Scientist: The target is a DUF1488 domain-containing protein from Herbaspirillum: MDIEVMGQYEIVLEAFSNLSNTGWMPFVTIYRGRSSSRRSICVVQRQRVETNLPAHSREQAIEAARAFAAQRIGNGRL

The starting antibody Fv, numbered sequentially along each chain, is: VH: EVQLVESGGGLVQPGGSLRLSCAASGFTFSKRFMNWVRQAPGKGLEWVSYILPSGRFTYYADSVKGRFTISRDNAKNSLYLQMNSLRAEDTAVYYCARDHGSVGSYDSPYYFDYWGQGTLVTVSS VL: DIVMTQSPLSLPVTPGEPASISCRSSQSDLAELLYLFLDWYLQKPGQSPQLLIYLASKRASGVPDRFSGSGSGTDFTLKISRVEAEDVGVYYCMQSLRGRTFGQGTRLEIK

The predicted pose of the binder on its target:
Amino acid sequence: MDIEVMGQYEIVLEAFSNLSNTGWMPFVTIYRGRSSSRRSICVVQRQRVETNLPAHSREQAIEAARAFAAQRIGNGRL
Amino acid sequence: EVQLVESGGGLVQPGGSLRLSCAASGFTFSKRFMNWVRQAPGKGLEWVSYILPSGRFTYYADSVKGRFTISRDNAKNSLYLQMNSLRAEDTAVYYCARDHGSVGSYDSPYYFDYWGQGTLVTVSS
Amino acid sequence: DIVMTQSPLSLPVTPGEPASISCRSSQSDLAELLYLFLDWYLQKPGQSPQLLIYLASKRASGVPDRFSGSGSGTDFTLKISRVEAEDVGVYYCMQSLRGRTFGQGTRLEIK
Repeated sequence: MDIEVMGQYEIVLEAFSNLSNTGWMPFVTIYRGRSSSRRSICVVQRQRVETNLPAHSREQAIEAARAFAAQRIGNGRL
Repeated sequence: EVQLVESGGGLVQPGGSLRLSCAASGFTFSKRFMNWVRQAPGKGLEWVSYILPSGRFTYYADSVKGRFTISRDNAKNSLYLQMNSLRAEDTAVYYCARDHGSVGSYDSPYYFDYWGQGTLVTVSS
Repeated sequence: DIVMTQSPLSLPVTPGEPASISCRSSQSDLAELLYLFLDWYLQKPGQSPQLLIYLASKRASGVPDRFSGSGSGTDFTLKISRVEAEDVGVYYCMQSLRGRTFGQGTRLEIK
């Protein structure tokens, strides 16, 4: 798994091989901190990132999860 | 060899506070999710909390939220649990558990691959 | 909160005989993904818990092949094909899909 910081957010990017080993399933979890307090909240519980085509590699699945997280954070759709 | 050693358990009155420590060695501590798991005498396992590798973000079981604070010091390879407003039902052996979840690992399952020996906390008048 | 329910809670077994422990999740949405986050632990008397099975069906390092895990959706099973004296202890399932939740435990004892 990869963990990245995006502003006040920390994102966990995960990839699991499907049962047939024919592709990779991307997952994302998003946490938000508050700068004036040490409290953190899970604002996006672990979810599968839906894609039209299966990712052919772990790296491709991680990139899909990263793009999803960046879009959700950028659009405020948490 | 991976080692996790808990300390700081003891007898405390209801409403009191206690701070547990877990000393880690034999792995890159700063890359791992870390957990506290507890077991009341004669009872089953109950997950308490985890903390992300950075130490900035945490997650708690509902039973302890607002009273317990998990933290870590990556420079000292140490995990902590600050327990406030203790109740009789908090009496348990507290385990430090390493998560398999690691920054940069190829495989991502979240199971507890190493456990400490536990430290006993007794909340009693 | 996701509740994990184990059955039976007490399991007396004659050595050499099979044993089976079930674990059921209260989680119905995303149940098709739960197998990615379903683990089994054994706590032997006087010891800390140890991992047996991860990803519902994969044996941890050093775990004998008489242990097997299976299941899908909300229903999972741990099987021991031939129980040995060293298998005595309490078995727990755990989910890590959202938070972490242990089952109540199944105490395996020799008759």

Where does it sit?

Colleague: Across the target's strands and loops. The heavy chain covers target Met1, Ile3, Glu10, Glu14 and Tyr31, and the light chain meets Phe16, Phe27 and Arg46. Every structure and outcome here is a computed prediction, with no laboratory measurement behind it.

Scientist: Tell me what heavy-chain p.Tyr50Phe and p.Pro53Arg do to predicted affinity.

Colleague: They lower it, so we keep the starting design. In CDR-H2, Tyr50 hydrogen-bonds to target Tyr31 and Pro53 rests against target Ile3. Phenylalanine lacks the hydroxyl and arginine brings charge to a greasy contact, but the variant cannot be placed reliably, so the cause is uncertain.

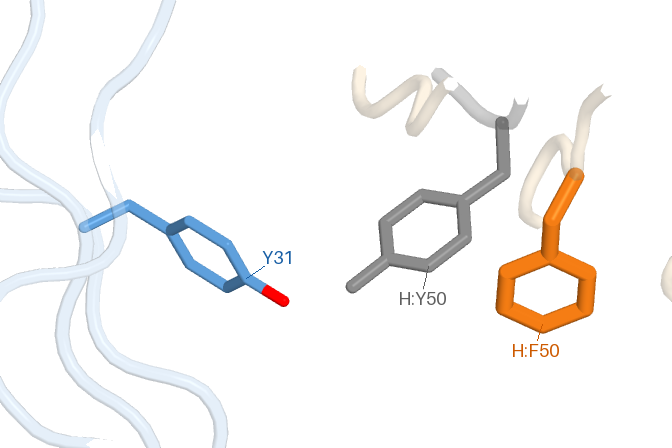
Heavy-chain p.Tyr50Phe beside target Tyr31, with the old side chain gray, the new orange and the target blue. Here and below, any dashes link polar atoms that lie close in one sampled model; the text counts only contacts that most of the models share.

Scientist: Do heavy-chain p.Leu52Phe and p.Tyr110Thr, with light-chain p.Leu36Ala, sacrifice modelled binding strength?

Colleague: Yes, heavily. Leu52 lies against target Tyr31, Tyr110 hydrogen-bonds to target Glu14, and Leu36 covers target Phe16, Met25 and Phe27. Shrinking the last two may leave gaps, though no trustworthy pose emerges.

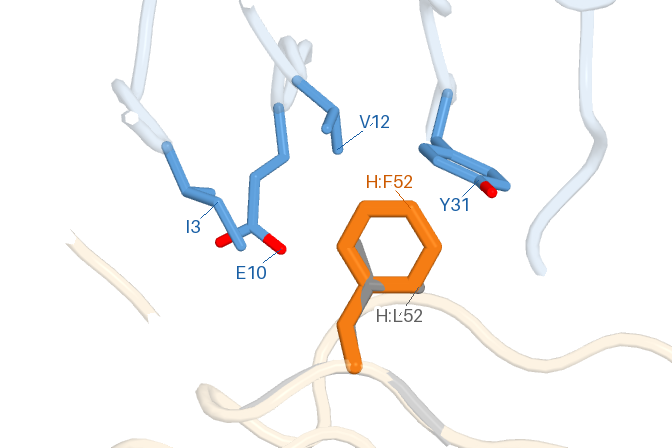
Heavy-chain p.Leu52Phe, overlaid on the earlier pose, near target Ile3, Glu10, Val12 and Tyr31.

Scientist: Do heavy-chain p.Tyr50Met, p.Tyr59Leu and p.Ser102Ile undermine what the working design does well?

Colleague: No, the variant keeps pace in the predictions, without replacing it. Met50 only grazes target Tyr31, suggesting the hydrogen bond there is dispensable. Positions 59 and 102 make scant contact before or after.

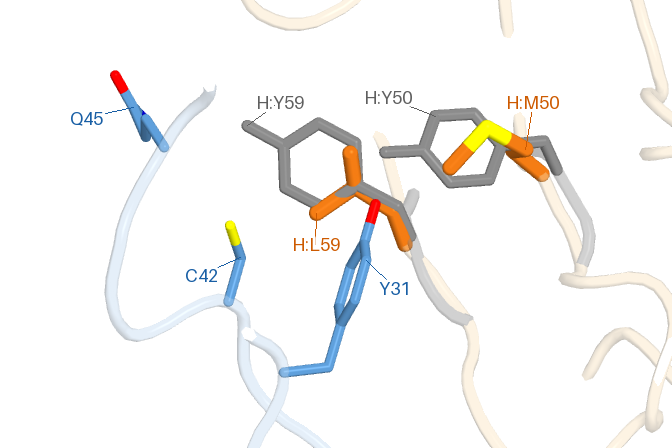
Heavy-chain p.Tyr50Met and p.Tyr59Leu near target Tyr31, Cys42 and Gln45.

Scientist: Are heavy-chain p.Ser54Asp and p.Tyr59Asp, with light-chain p.Leu97Tyr, expected to enhance or reduce affinity?

Colleague: Enhance it, and this becomes the working design. In CDR-L3, Tyr97 keeps leucine's backbone hydrogen bond to target Arg46, adds another, and packs against that arginine and target Phe27, both good partners for an aromatic ring. Asp54 loses serine's bond to target Glu10, and position 59 stays marginal. The pose also moves, so credit is hard to assign.

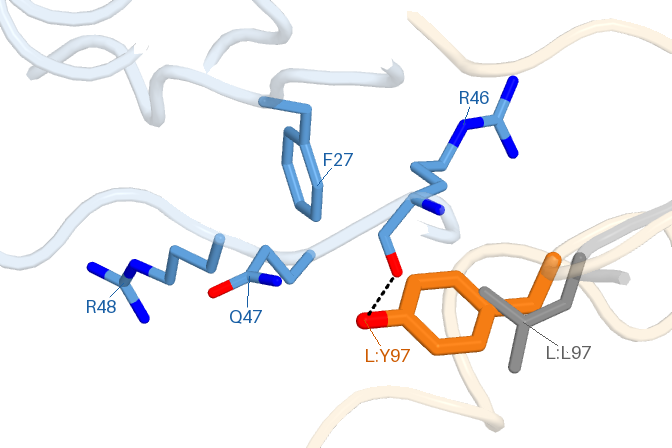
Light-chain p.Leu97Tyr near target Phe27, Arg46, Gln47 and Arg48.

Scientist: What do heavy-chain p.Asp59Tyr and p.Tyr106Ser do to predicted affinity?

Colleague: They lower it. Tyr59 settles against target Tyr31, which aspartate only brushes. In CDR-H3, Ser106 gives up tyrosine's packing on target Arg58, and heavy-chain Pro109 leaves target Phe16. Those losses may outweigh the gain.

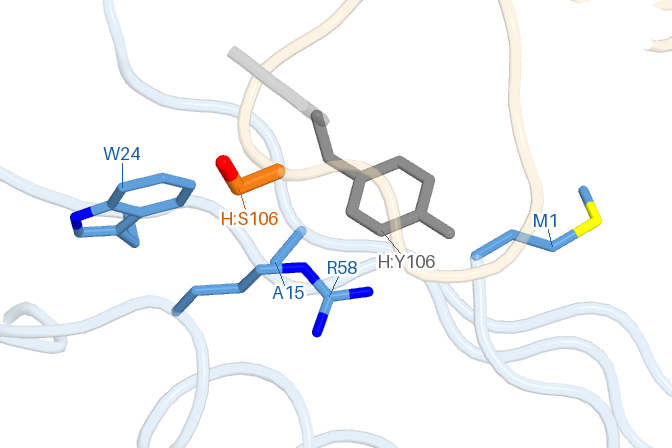
Heavy-chain p.Tyr106Ser near target Met1, Ala15, Trp24 and Arg58.

Scientist: Do heavy-chain p.Phe57Ser and p.Gly101Arg cost modelled strength?

Colleague: No, it improves, and both carry forward. Phe57 spreads over target Ile3, Glu10, Val12, Tyr31 and Ser35, whereas little Ser57 hydrogen-bonds to Glu10 and still touches Tyr31. Arg101 reaches target Met1 and forms a salt bridge with Glu14, where glycine has no steady contact. The antibody resettles, restoring heavy-chain Tyr50's bond to target Tyr31. Either swap could be responsible.

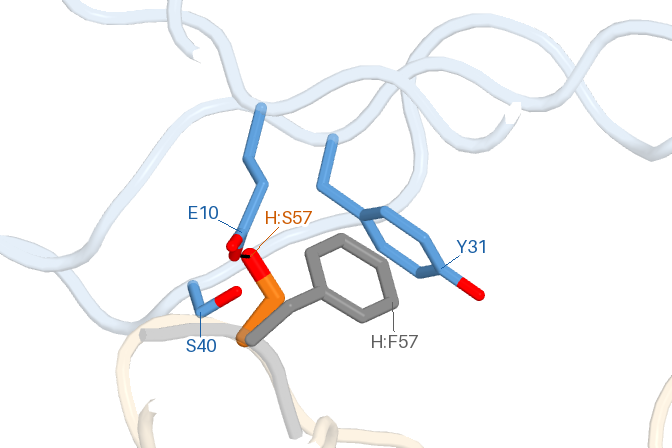
Heavy-chain p.Phe57Ser near target Glu10, Tyr31 and Ser40, with the old binder overlaid on the new pose.

Scientist: Do heavy-chain p.Ser57Lys and p.Gly104Asn undermine the working design?

Colleague: Yes, severely, by prediction. Lys57 trades serine's hydrogen bond for a salt bridge to target Glu10 and broader packing, but the pose moves and neighbouring contacts go. Asn104 loses glycine's backbone bond to target Met1, perhaps because the loop needs glycine's flexibility.

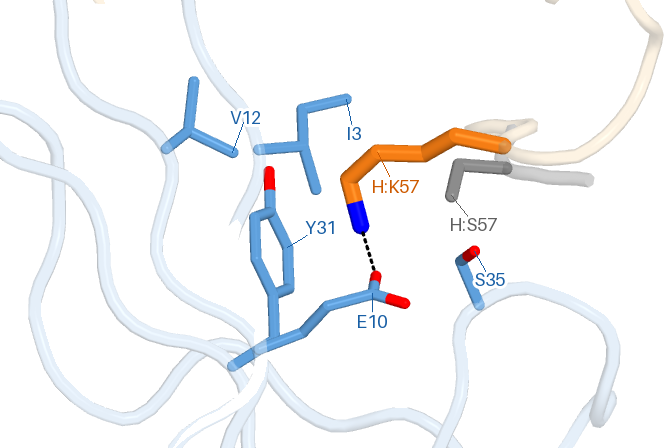
Heavy-chain p.Ser57Lys near target Ile3, Glu10, Val12, Tyr31 and Ser35, with the old binder overlaid on the new pose.

Scientist: Are heavy-chain p.Asp59Tyr and light-chain p.Leu55Lys expected to enhance or reduce affinity?

Colleague: Enhance it, and both join the working design. Asp59 has no steady partner, while the longer Tyr59 now reaches target Cys42 and hydrogen-bonds to Gln45. Light-chain position 55 makes no lasting contact either way, so tyrosine is the likelier contributor, though untested alone.

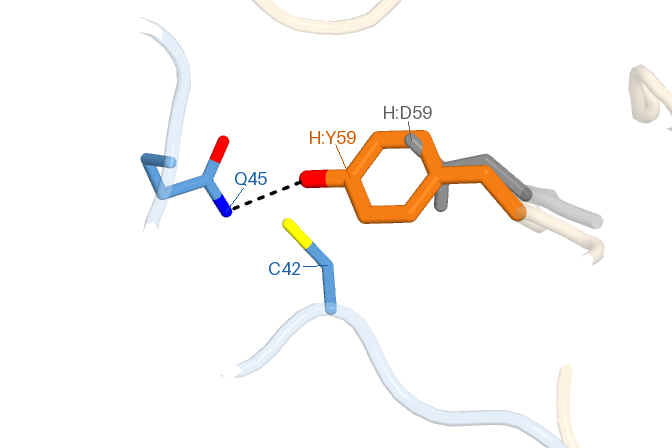
Heavy-chain p.Asp59Tyr near target Cys42 and Gln45.

Scientist: Tell me what heavy-chain p.Tyr50Ser and p.Ser108Arg, with light-chain p.Tyr97His, do to predicted affinity.

Colleague: They lower it sharply. The swaps remove the tyrosines meeting target Tyr31, Phe27 and Arg46, and put a bulky charge where Ser108 skims target Phe16. The variant's placement is too uncertain to say which matters.

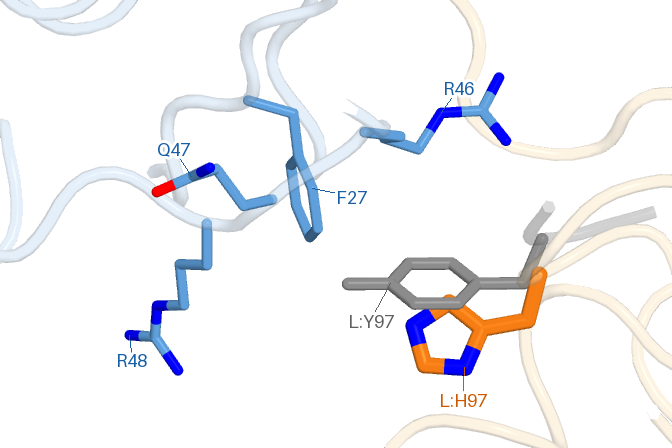
Light-chain p.Tyr97His, overlaid on the earlier pose, near target Phe27, Arg46, Gln47 and Arg48.

Scientist: Do heavy-chain p.Tyr110Ser and light-chain p.Tyr97Arg sacrifice modelled strength?

Colleague: Yes, a great deal. Serine is probably too short to replace Tyr110 against target Glu14 and Phe16, and Arg97 would put positive charge beside target Arg46. Both are inferences, since no dependable pose appears.

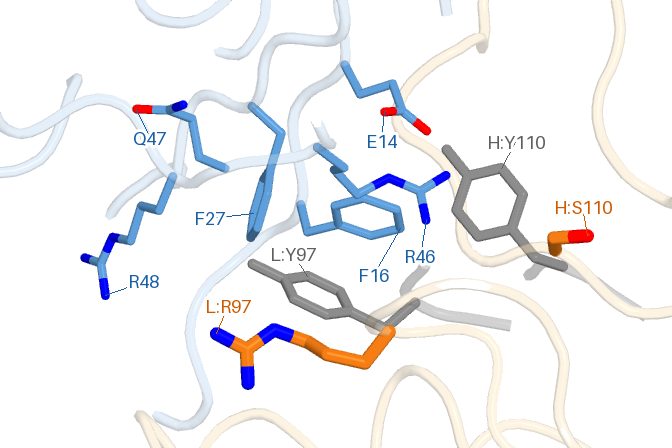
Light-chain p.Tyr97Arg and heavy-chain p.Tyr110Ser, overlaid on the earlier pose, near target Glu14, Phe16, Phe27 and Arg46.

Scientist: Do heavy-chain p.Tyr106Ser and light-chain p.Tyr97Leu undermine the working design?

Colleague: No, they are predicted to keep pace, and it stays as it is. This time Ser106 holds the contact with target Arg58. Leu97 loses the ring's packing on target Phe27 and Arg46 but keeps the backbone bond, so neither tyrosine seems essential here.

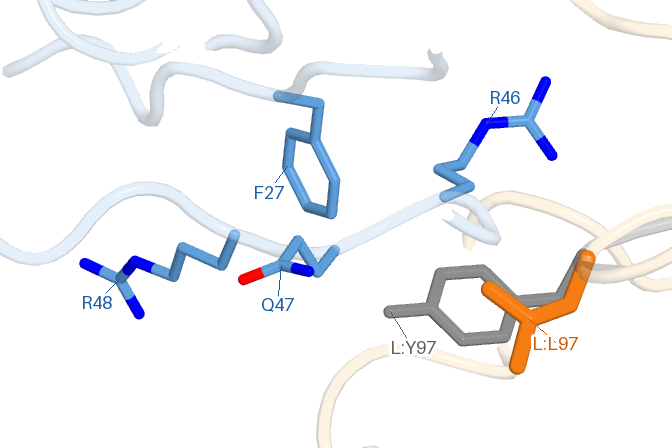
Light-chain p.Tyr97Leu near target Phe27, Arg46, Gln47 and Arg48.

Scientist: Are heavy-chain p.Arg32Tyr, p.Ser57Phe and p.Arg101Ile expected to enhance or reduce affinity?

Colleague: Reduce it greatly. Position 32 stays clear of the target, and Ile101 loses arginine's contact with target Met1. Phe57 packs widely but drops the bond to target Glu10. As with lysine there, the pose moves and heavy-chain Phe33 leaves target Ile3, suggesting that bulk at 57 displaces its neighbours.

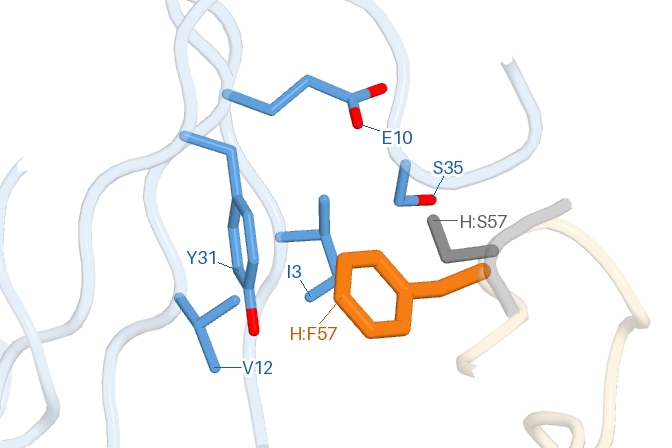
Heavy-chain p.Ser57Phe near target Ile3, Glu10, Val12, Tyr31 and Ser35, with the old binder overlaid on the new pose.

Scientist: What do heavy-chain p.Asp54Ser and light-chain p.Tyr97Leu do to predicted affinity?

Colleague: They leave it about unchanged, so neither is kept. Ser54 turns a like-charge encounter with target Glu10 into a hydrogen bond, while Leu97 again keeps only its backbone bond to target Arg46. Packing lost elsewhere may offset any benefit.

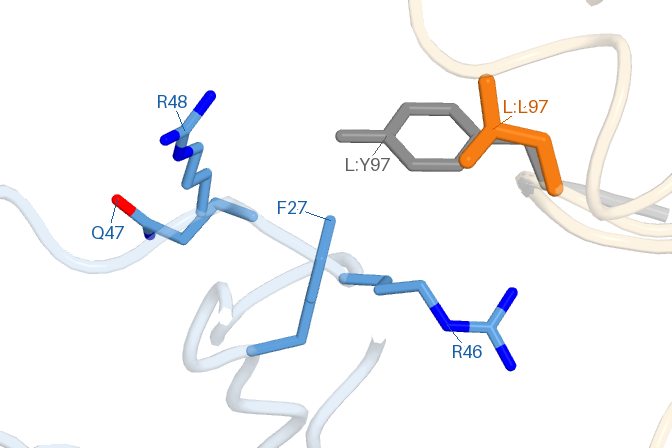
Light-chain p.Tyr97Leu beside target Phe27, Arg46, Gln47 and Arg48.

Scientist: Do heavy-chain p.Leu52Arg, p.Asp54Leu and p.Tyr59Arg sacrifice modelled strength?

Colleague: Yes, substantially. Arg52 loses leucine's packing on target Glu10 and Tyr31, and Leu54 ends the charge conflict but finds no steady partner. Arg59 abandons target Cys42 and Gln45 for a salt bridge to Glu10, which apparently cannot repay the disruption to CDR-H2.

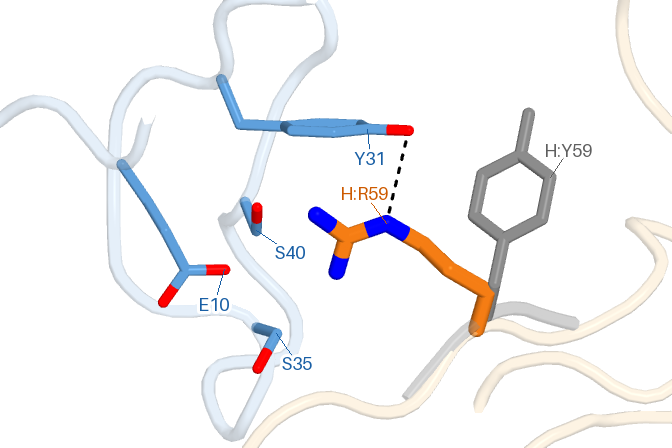
Heavy-chain p.Tyr59Arg near target Glu10, Tyr31, Ser35 and Ser40, with the old binder overlaid on the new pose.

Scientist: Do heavy-chain p.Arg56Lys and p.Gly104Leu, with light-chain p.Tyr97Phe, undermine the working design?

Colleague: Yes, badly, in the predictions. Lys56 loses arginine's packing on target Val5 and Glu10 and its backbone bond to Arg34. Leu104, like asparagine, loses the bond to target Met1. Phe97 holds target Arg46 but leaves Phe27, and the pose moves. The lost backbone bonds are plausible causes.

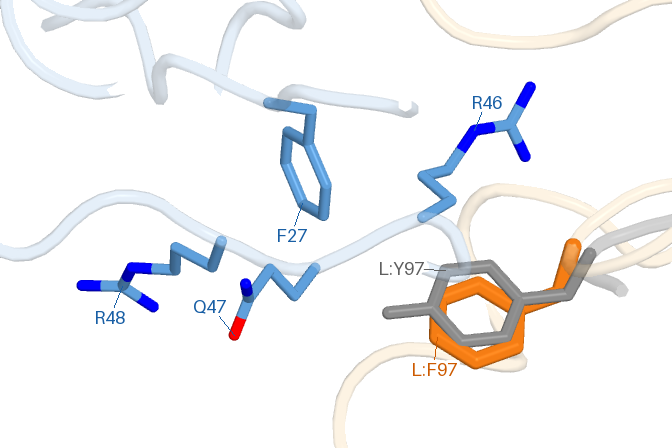
Light-chain p.Tyr97Phe near target Phe27, Arg46, Gln47 and Arg48.

Scientist: Which design is best overall?

Colleague: The one carrying heavy-chain p.Ser54Asp, p.Phe57Ser and p.Gly101Arg with light-chain p.Leu55Lys and p.Leu97Tyr, heavy-chain 59 having returned to tyrosine. It is predicted to bind far better than the start, with a confidently modelled interface: VH: EVQLVESGGGLVQPGGSLRLSCAASGFTFSKRFMNWVRQAPGKGLEWVSYILPDGRSTYYADSVKGRFTISRDNAKNSLYLQMNSLRAEDTAVYYCARDHRSVGSYDSPYYFDYWGQGTLVTVSS VL: DIVMTQSPLSLPVTPGEPASISCRSSQSDLAELLYLFLDWYLQKPGQSPQLLIYKASKRASGVPDRFSGSGSGTDFTLKISRVEAEDVGVYYCMQSYRGRTFGQGTRLEIK

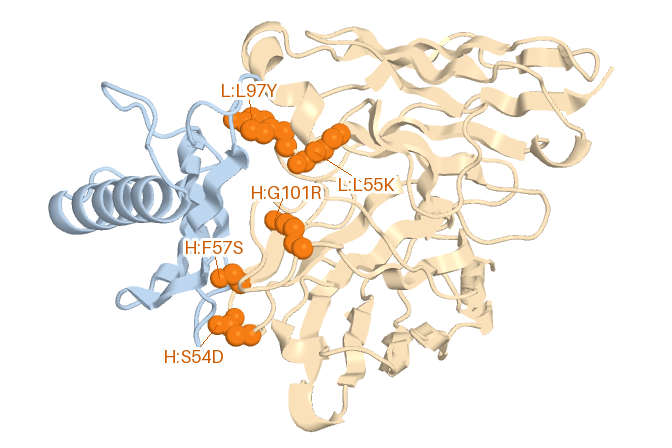
The final complex, target pale blue and binder pale orange, with side chains that differ from the start as orange spheres.

Scientist: So what does this target want?

Colleague: In the heavy chain, the predictions favor a small hydrogen-bonding Ser57 at target Glu10, flanked by Leu52 and Arg56, and Tyr59 reaching target Gln45. They favor Arg101 and flexible Gly104 at target Met1, and Tyr110 spanning target Glu14 and Phe16. In the light chain, they favor hydrophobic Leu36 against target Phe16, and tyrosine or leucine at 97, its backbone bonded to target Arg46.

They disfavor variants with bulk at heavy-chain 57 or 104, a small residue at heavy-chain 110, or arginine or histidine at light-chain 97, as well as salt bridges to target Glu10 that cost the surrounding fit. Since the swaps all come in groups, each preference remains an inference.